Variants of a minibinder against a CheB-type methylesterase domain

The target is the CheB-type methylesterase domain of protein-glutamate methylesterase/protein-glutamine glutaminase 2 from Oleidesulfovibrio alaskensis.

Target sequence: VQRTEKVVVVGASTGGTEALRVLLEAMPPDCPPIAIVQHMPEHFTAAFAGRLNSTCRIQVKEASDGDVMQRGQALIAPGNLHLLLKRSGSRYYVETKEGPLVRRHRPSVDVLFRSAARYAGNNAVAAIMTGMGDDGAAGMKELHETGAYTIAQDEATCVVYGMPHEAVKLGGVDAVLPLGALAAAIVKACNS

Starting binder sequence: GVNEQIEEVIKQAKELVNKIKKYIKENGATKDLNDLLESTISHHVIVKQFNAIGFKDLKLLQMLARYGKRMLKKFRKKLKELKAQ

This is the structural model for those sequences.
Amino acid sequence: VQRTEKVVVVGASTGGTEALRVLLEAMPPDCPPIAIVQHMPEHFTAAFAGRLNSTCRIQVKEASDGDVMQRGQALIAPGNLHLLLKRSGSRYYVETKEGPLVRRHRPSVDVLFRSAARYAGNNAVAAIMTGMGDDGAAGMKELHETGAYTIAQDEATCVVYGMPHEAVKLGGVDAVLPLGALAAAIVKACNS
Amino acid sequence: GVNEQIEEVIKQAKELVNKIKKYIKENGATKDLNDLLESTISHHVIVKQFNAIGFKDLKLLQMLARYGKRMLKKFRKKLKELKAQ
């Protein structure tokens, strides 16, 4: 049985562009592979990812359909498409997919997290960050049930303590941490 | 210019948030009013977030301004409809 490298899935909404900047700037250059849903309108994703790419030690790009998840790289779901984590053998990749709104969003954090539960299971580490509403909470619960390590951003550092609060309420969260501690916790979980 | 348009959208979105909050306080909350408030707050923060990124691309800035204005119009219309119920 081949050992499969752990993968990271992250969801954010209201306040998330600054929160993700803090998170990704704190990542070491050889960070675990990361896939991200940030609720945002179509056409802004490439510019957002490009800005982060210029300020981070890791590569940050807008996901394209079929992109392989790689160490040192974060993939951000394009606006108006869902992002799914998939597996082929020992490699993880992402798909971008049209479809209905989920939890009133496209991309939806729940779509990413549920795909991670299905295709990565306990090989995933998940973080749910600042955002209004409840998108991602159910998916994080599903991930938690597979044995994946699940983290929620704490109330004190959230712009809106919605999505993380809903995830905690459902019982899907292993750790509640301030924004500044998320990168280290994610890296530690991926190395254990 | 486009930057001034974006700053005006941010200001008007905040004003609309405050207007909806006041209406709820004076007239009571409903699911639809709470949903509208949440959407308007989210819109205000999203436009602020993308403005703060500091994009230099004129086309992106024009899109942000247009997006911002279209959503304000939608939310104002929805508030008017909910008040009429």

All structures here are predictions, and each effect on binding is computed from them rather than measured.

1. F50L, in helix 2 of the binder, ranks worse than the starting design. The phenylalanine ring lies against target T17, M40 and F44, whereas the leucine variant cannot be placed on the target with confidence. Leucine is also hydrophobic, but probably lacks the reach and flat surface to cover this largely nonpolar patch. F50 stays.

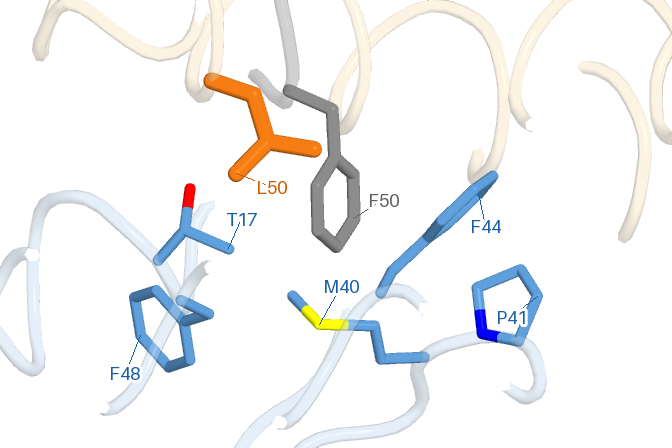
Binder mutation F50L, with the old side chain in gray, the new one in orange and target T17, M40, P41, F44 and F48 in blue. Throughout, dashed lines are the polar contacts of just the one model drawn; some don't hold up in repeat predictions, and the text doesn't count them.

2. Predicted affinity decreases with L64K, in helix 3. The leucine touches target F44, the same aromatic residue that binder F50 meets. With lysine, no reliable binding arrangement emerges. A likely reason is the cost of taking a charged group out of water and setting it in a hydrophobic cluster. The mutation is dropped.

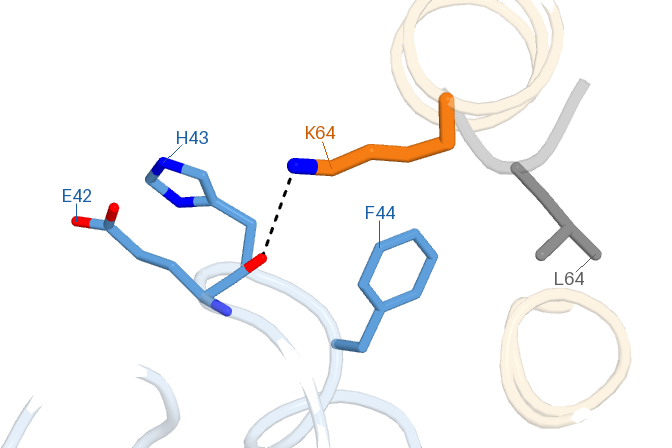
Binder mutation L64K near target E42, H43 and F44.

3. G54P, in the loop after helix 2, ranks about the same as the starting design. Glycine only grazes target R51, and the proline ring makes fuller contact with it. Elsewhere, binder K31 comes close to target R104, bringing like charges together. These effects may cancel, or both may be minor. G54 is retained.

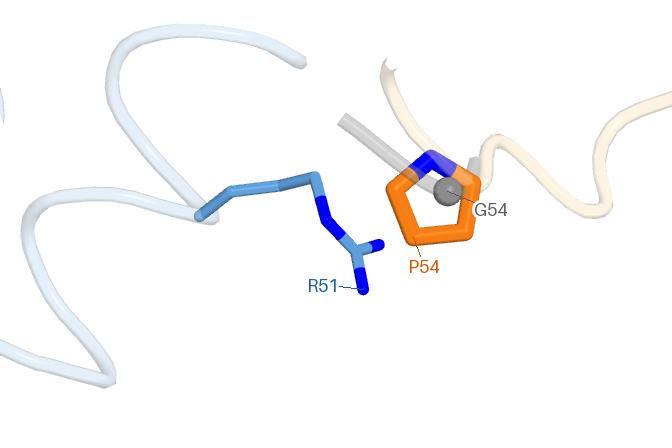
Binder mutation G54P beside target R51.

4. With S39D, in helix 2, predicted affinity increases. Serine has no consistent partner on the target, while aspartate forms a salt bridge with R104 in a target loop. Binder S42 also gains a hydrogen bond to target T14. Pairing opposite charges plausibly steadies this stretch of the helix. The variant becomes the best design so far.

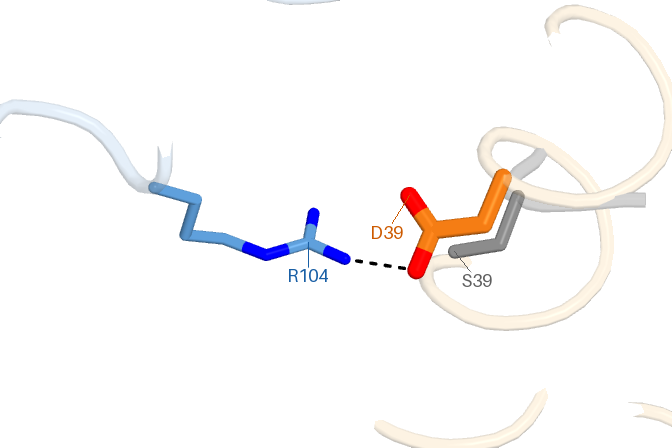
Binder mutation S39D with target R104.

5. G1D leaves the ranking essentially unchanged from the best design so far. Neither glycine nor aspartate makes lasting contact with the target from the binder's N-terminus, so the added negative charge appears to have nothing to pair with. It is not carried forward.

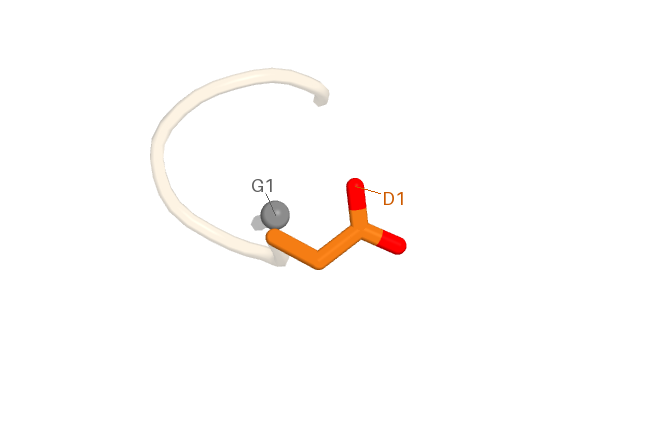
Binder mutation G1D, with no target residue near enough to draw.

6. M63K, in helix 3, ranks worse. Methionine rests against target H43, but lysine finds no stable partner and the binder shifts on the target. The lost contact need not be the cause: a positive charge may simply be poorly tolerated beside the hydrophobic cluster in the original placement. The design keeps M63.

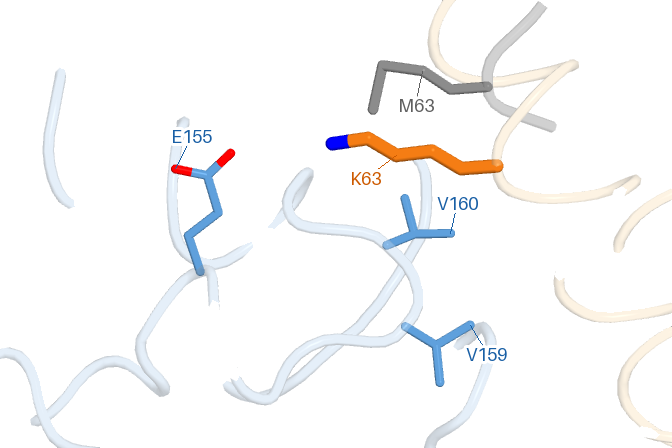
Binder mutation M63K, with the old binder laid onto the new pose, near target E155, V159 and V160.

7. E38D, in helix 2, decreases predicted affinity. Glutamate lies against target M132. The aspartate variant docks differently, with D38 touching target M40, F48 and R51 and forming a salt bridge to that arginine. The charge is conserved, so the extra methylene of glutamate may be what suits M132. A new salt bridge says little when the whole binder has moved, and E38 stays.

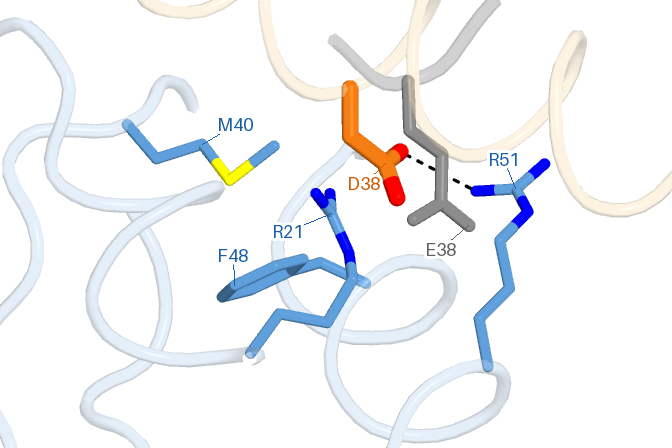
Binder mutation E38D, with the old binder superimposed on the new pose, among target R21, M40, F48 and R51.

8. V45W/M63E, spanning helices 2 and 3, ranks worse than the best design so far. Tryptophan keeps valine's contact with target T14 and adds target V159, while residue 63 trades target H43 for F44. Binder I46 gains target M40 as binder F50 loses it, and the packing of binder Q49 moves from target G15 to T17. The bulky indole may displace helix 2, or the carboxylate may be ill suited to the aromatic F44. The two effects cannot be separated, and neither mutation is kept.

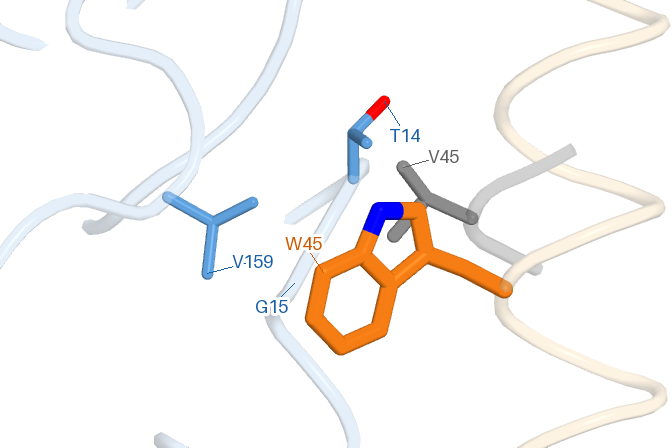
Binder mutation V45W with target T14, G15 and V159.

9. Q49E, in helix 2, ranks better. Glutamine hydrogen-bonds to target T17 and to the backbone of target G15. Glutamate still touches G15 and bonds to T17, but its backbone partner is now T17. This is the start of a target helix, where exposed backbone NH groups generally welcome a negative charge, which could explain the gain. Q49E joins S39D in the best design so far.

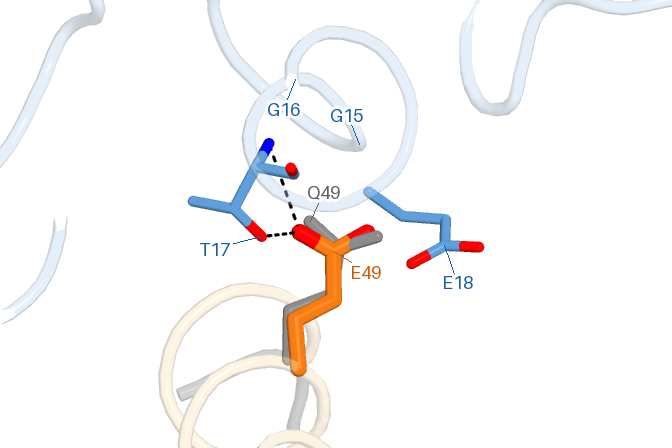
Binder mutation Q49E beside target G15, G16, T17 and E18.

10. Predicted affinity decreases for S42F, in helix 2. Serine's hydrogen bond to target T14 gives way to a ring lying against target S13, T14 and H39. Farther along the helix, binder F50 loses target M40 and F44, and binder I53 loses its packing against target R51. The large side chain seems to make its local contacts at the expense of the hydrophobic cluster. S42 remains.

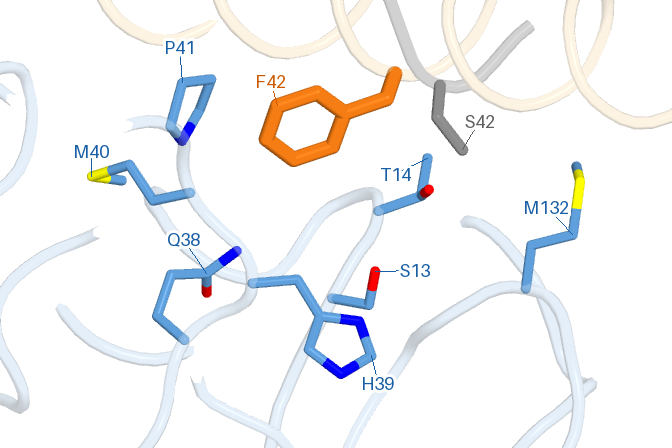
Binder mutation S42F among target residues including S13, T14, H39 and M40.

11. E38I/F50M, both in helix 2, ranks far worse. Isoleucine preserves the contact with target M132, and methionine keeps target F44 but exchanges M40 for P41. Binder E49 gains a hydrogen bond to the target G15 backbone, yet binder S42, L60 and Y67 lose their respective interactions with target T14, A47 and F44. Given F50L, removing the ring is a reasonable suspect, although E38I may contribute too. Both mutations are discarded.

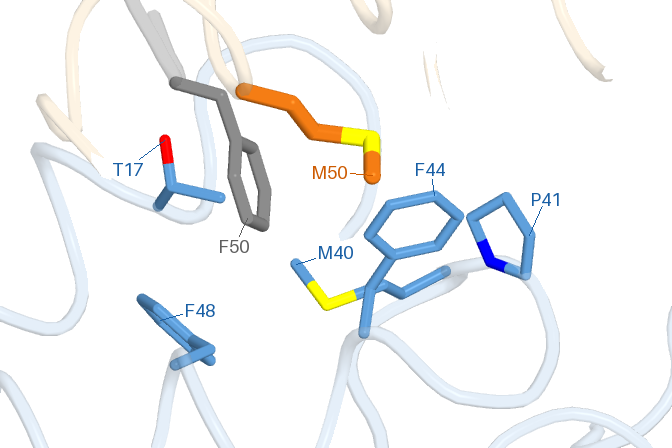
Binder mutation F50M with target T17, M40, P41, F44 and F48.

12. D35Y, in helix 2, increases predicted affinity. In the best design so far, the aspartate touches target R104 and forms a salt bridge with it. Tyrosine keeps the contact without the charge pair. Binder E49 also gains a hydrogen bond to the target E18 backbone, and binder F50 regains target T17. An aromatic face suits arginine's flat guanidinium group and, with binder D39 already supplying a negative charge, may offer more than a second acid. D35Y is carried forward.

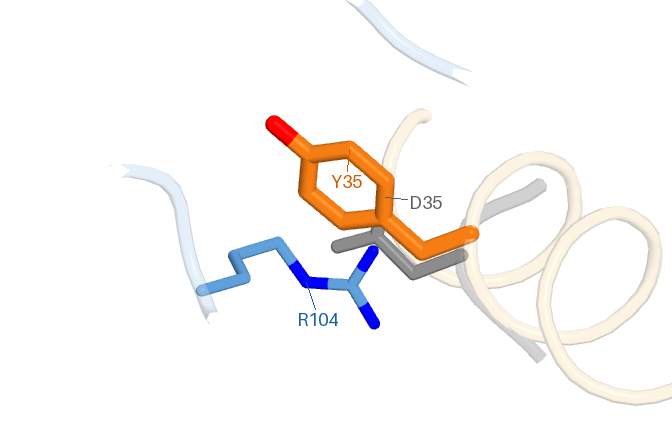
Binder mutation D35Y beside target R104.

13. With V45H, in helix 2, predicted affinity decreases sharply. Valine sits against target T14, whereas histidine touches target V159 instead. Binder E49 loses its contact with target G15 and its hydrogen bonds to T17, ending up in a salt bridge with target R21 but also against the like-charged target E18. As tryptophan may have done, the larger side chain appears to disturb how helix 2 sits, here dislodging E49. Valine is retained.

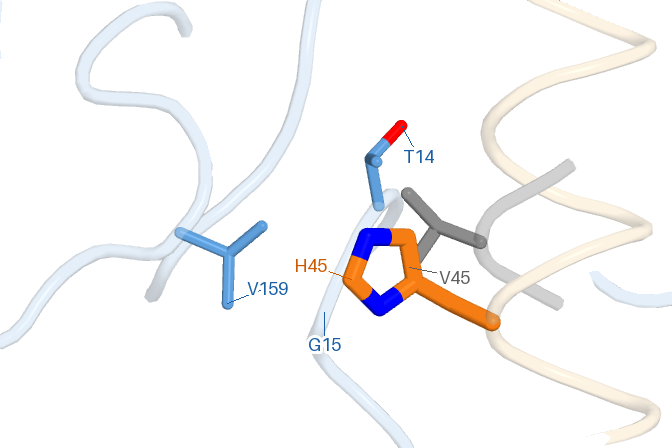
Binder mutation V45H near target T14, G15 and V159.

14. I46F/I53L, both in helix 2, ranks better. At position 46, isoleucine touches target M40, and phenylalanine extends this to P41 and F44. At position 53, leucine keeps the backbone hydrogen bond to target R51 but moves its packing from R51 to target T17 and F48. Binder F50 switches from T17 to F48, and binder E49 gives up a hydrogen bond to T17 while gaining contact with target E18. The pair probably fills the nonpolar patch more completely, though neither mutation can be credited alone. Both enter the best design so far.

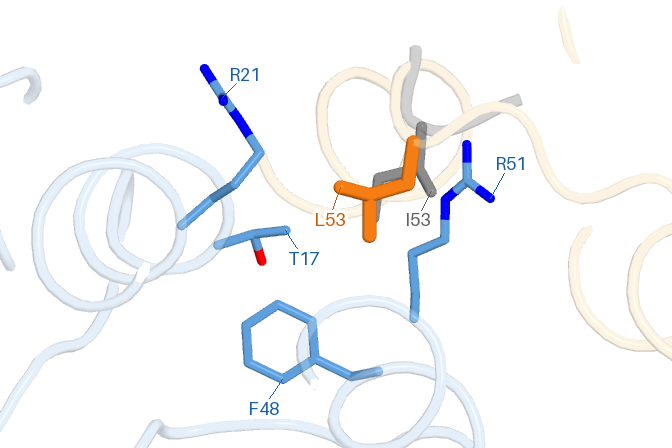
Binder mutation I53L with target T17, R21, F48 and R51.

15. Predicted affinity holds about level with M63A, in helix 3. Methionine now touches target H43 and F44, and alanine retains only F44. The H43 contact therefore looks dispensable, which suggests that the earlier lysine, and possibly the glutamate, suffers from its charge rather than from the absence of methionine. The best design so far keeps M63.

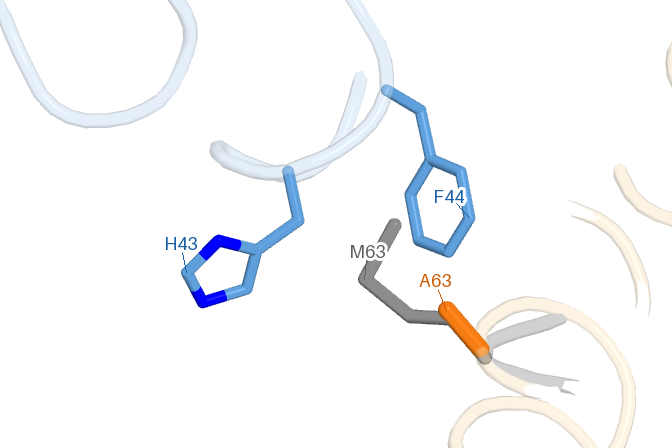
Binder mutation M63A beside target H43 and F44.

16. L53Y, at the end of helix 2, ranks worse. Tyrosine retains leucine's contacts, adds packing against target R21 and R51, and hydrogen-bonds to the target T17 backbone. Binder F46 also reaches T17, and binder E49 swaps its packing on T17 for a hydrogen bond. However, binder F50 loses target F48 and binder L60 loses target A47. The ring may be too large for a site that accepts isoleucine or leucine, loosening the neighboring hydrophobic contacts. L53 stays.

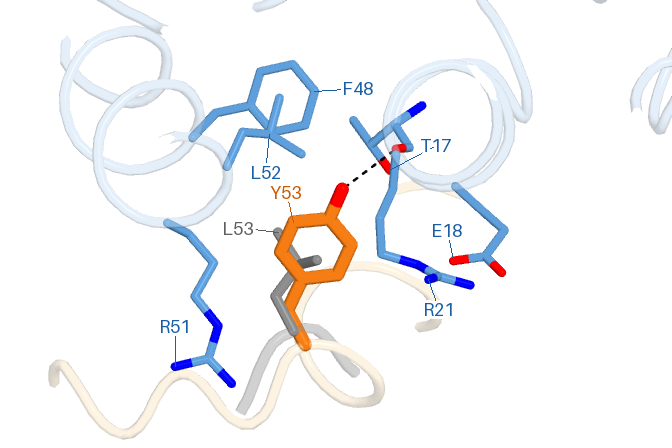
Binder mutation L53Y among target T17, E18, R21, F48, R51 and L52.

The best design overall is variant 14, which carries D35Y/S39D/I46F/Q49E/I53L. It ranks far better than the starting design, and its interface is predicted with confidence.

Final binder sequence: GVNEQIEEVIKQAKELVNKIKKYIKENGATKDLNYLLEDTISHHVFVKEFNALGFKDLKLLQMLARYGKRMLKKFRKKLKELKAQ

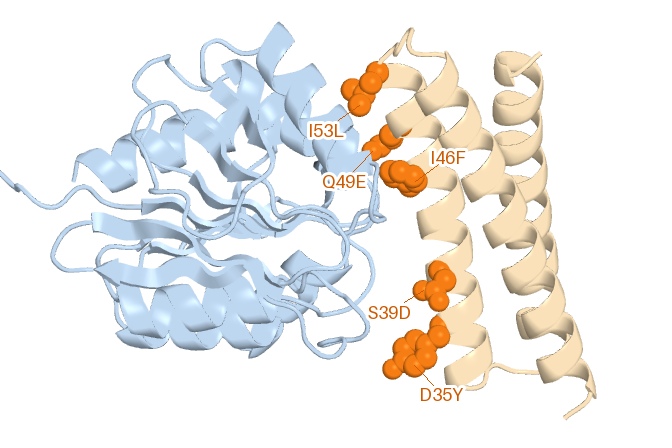
The whole final complex, with the target in pale blue, the binder in pale orange and the side chains that differ from the start as orange spheres.

The predictions favor a binder that covers the target's M40, P41, F44 and F48 patch with hydrophobic side chains. Helix 2 supplies phenylalanines at 46 and 50 and a medium-sized aliphatic residue at 53, although F46 and L53 are supported only as a pair. Binder F55, L60, L64 and Y67 extend this surface around target P41, F44 and A47, and position 63 accepts either methionine or alanine.

Along the rest of helix 2, the predictions favor glutamate at 49 to meet the backbone of target T17 and E18, and an acid at 39 with an aromatic ring at 35 to engage target R104. Small residues suit the approach to target T14, with serine at 42 and valine at 45, while binder E38 and I41 rest against target M132.

The changes to avoid, as modelled, are extra bulk at binder positions 42 and 45, tyrosine at 53, loss of the ring at 50, a shorter acid at 38, and lysine, or possibly any charge, at 63 or 64. New contacts at a mutated position tend to raise predicted affinity only when the hydrophobic cluster and the backbone hydrogen bonding of binder E49 stay in place.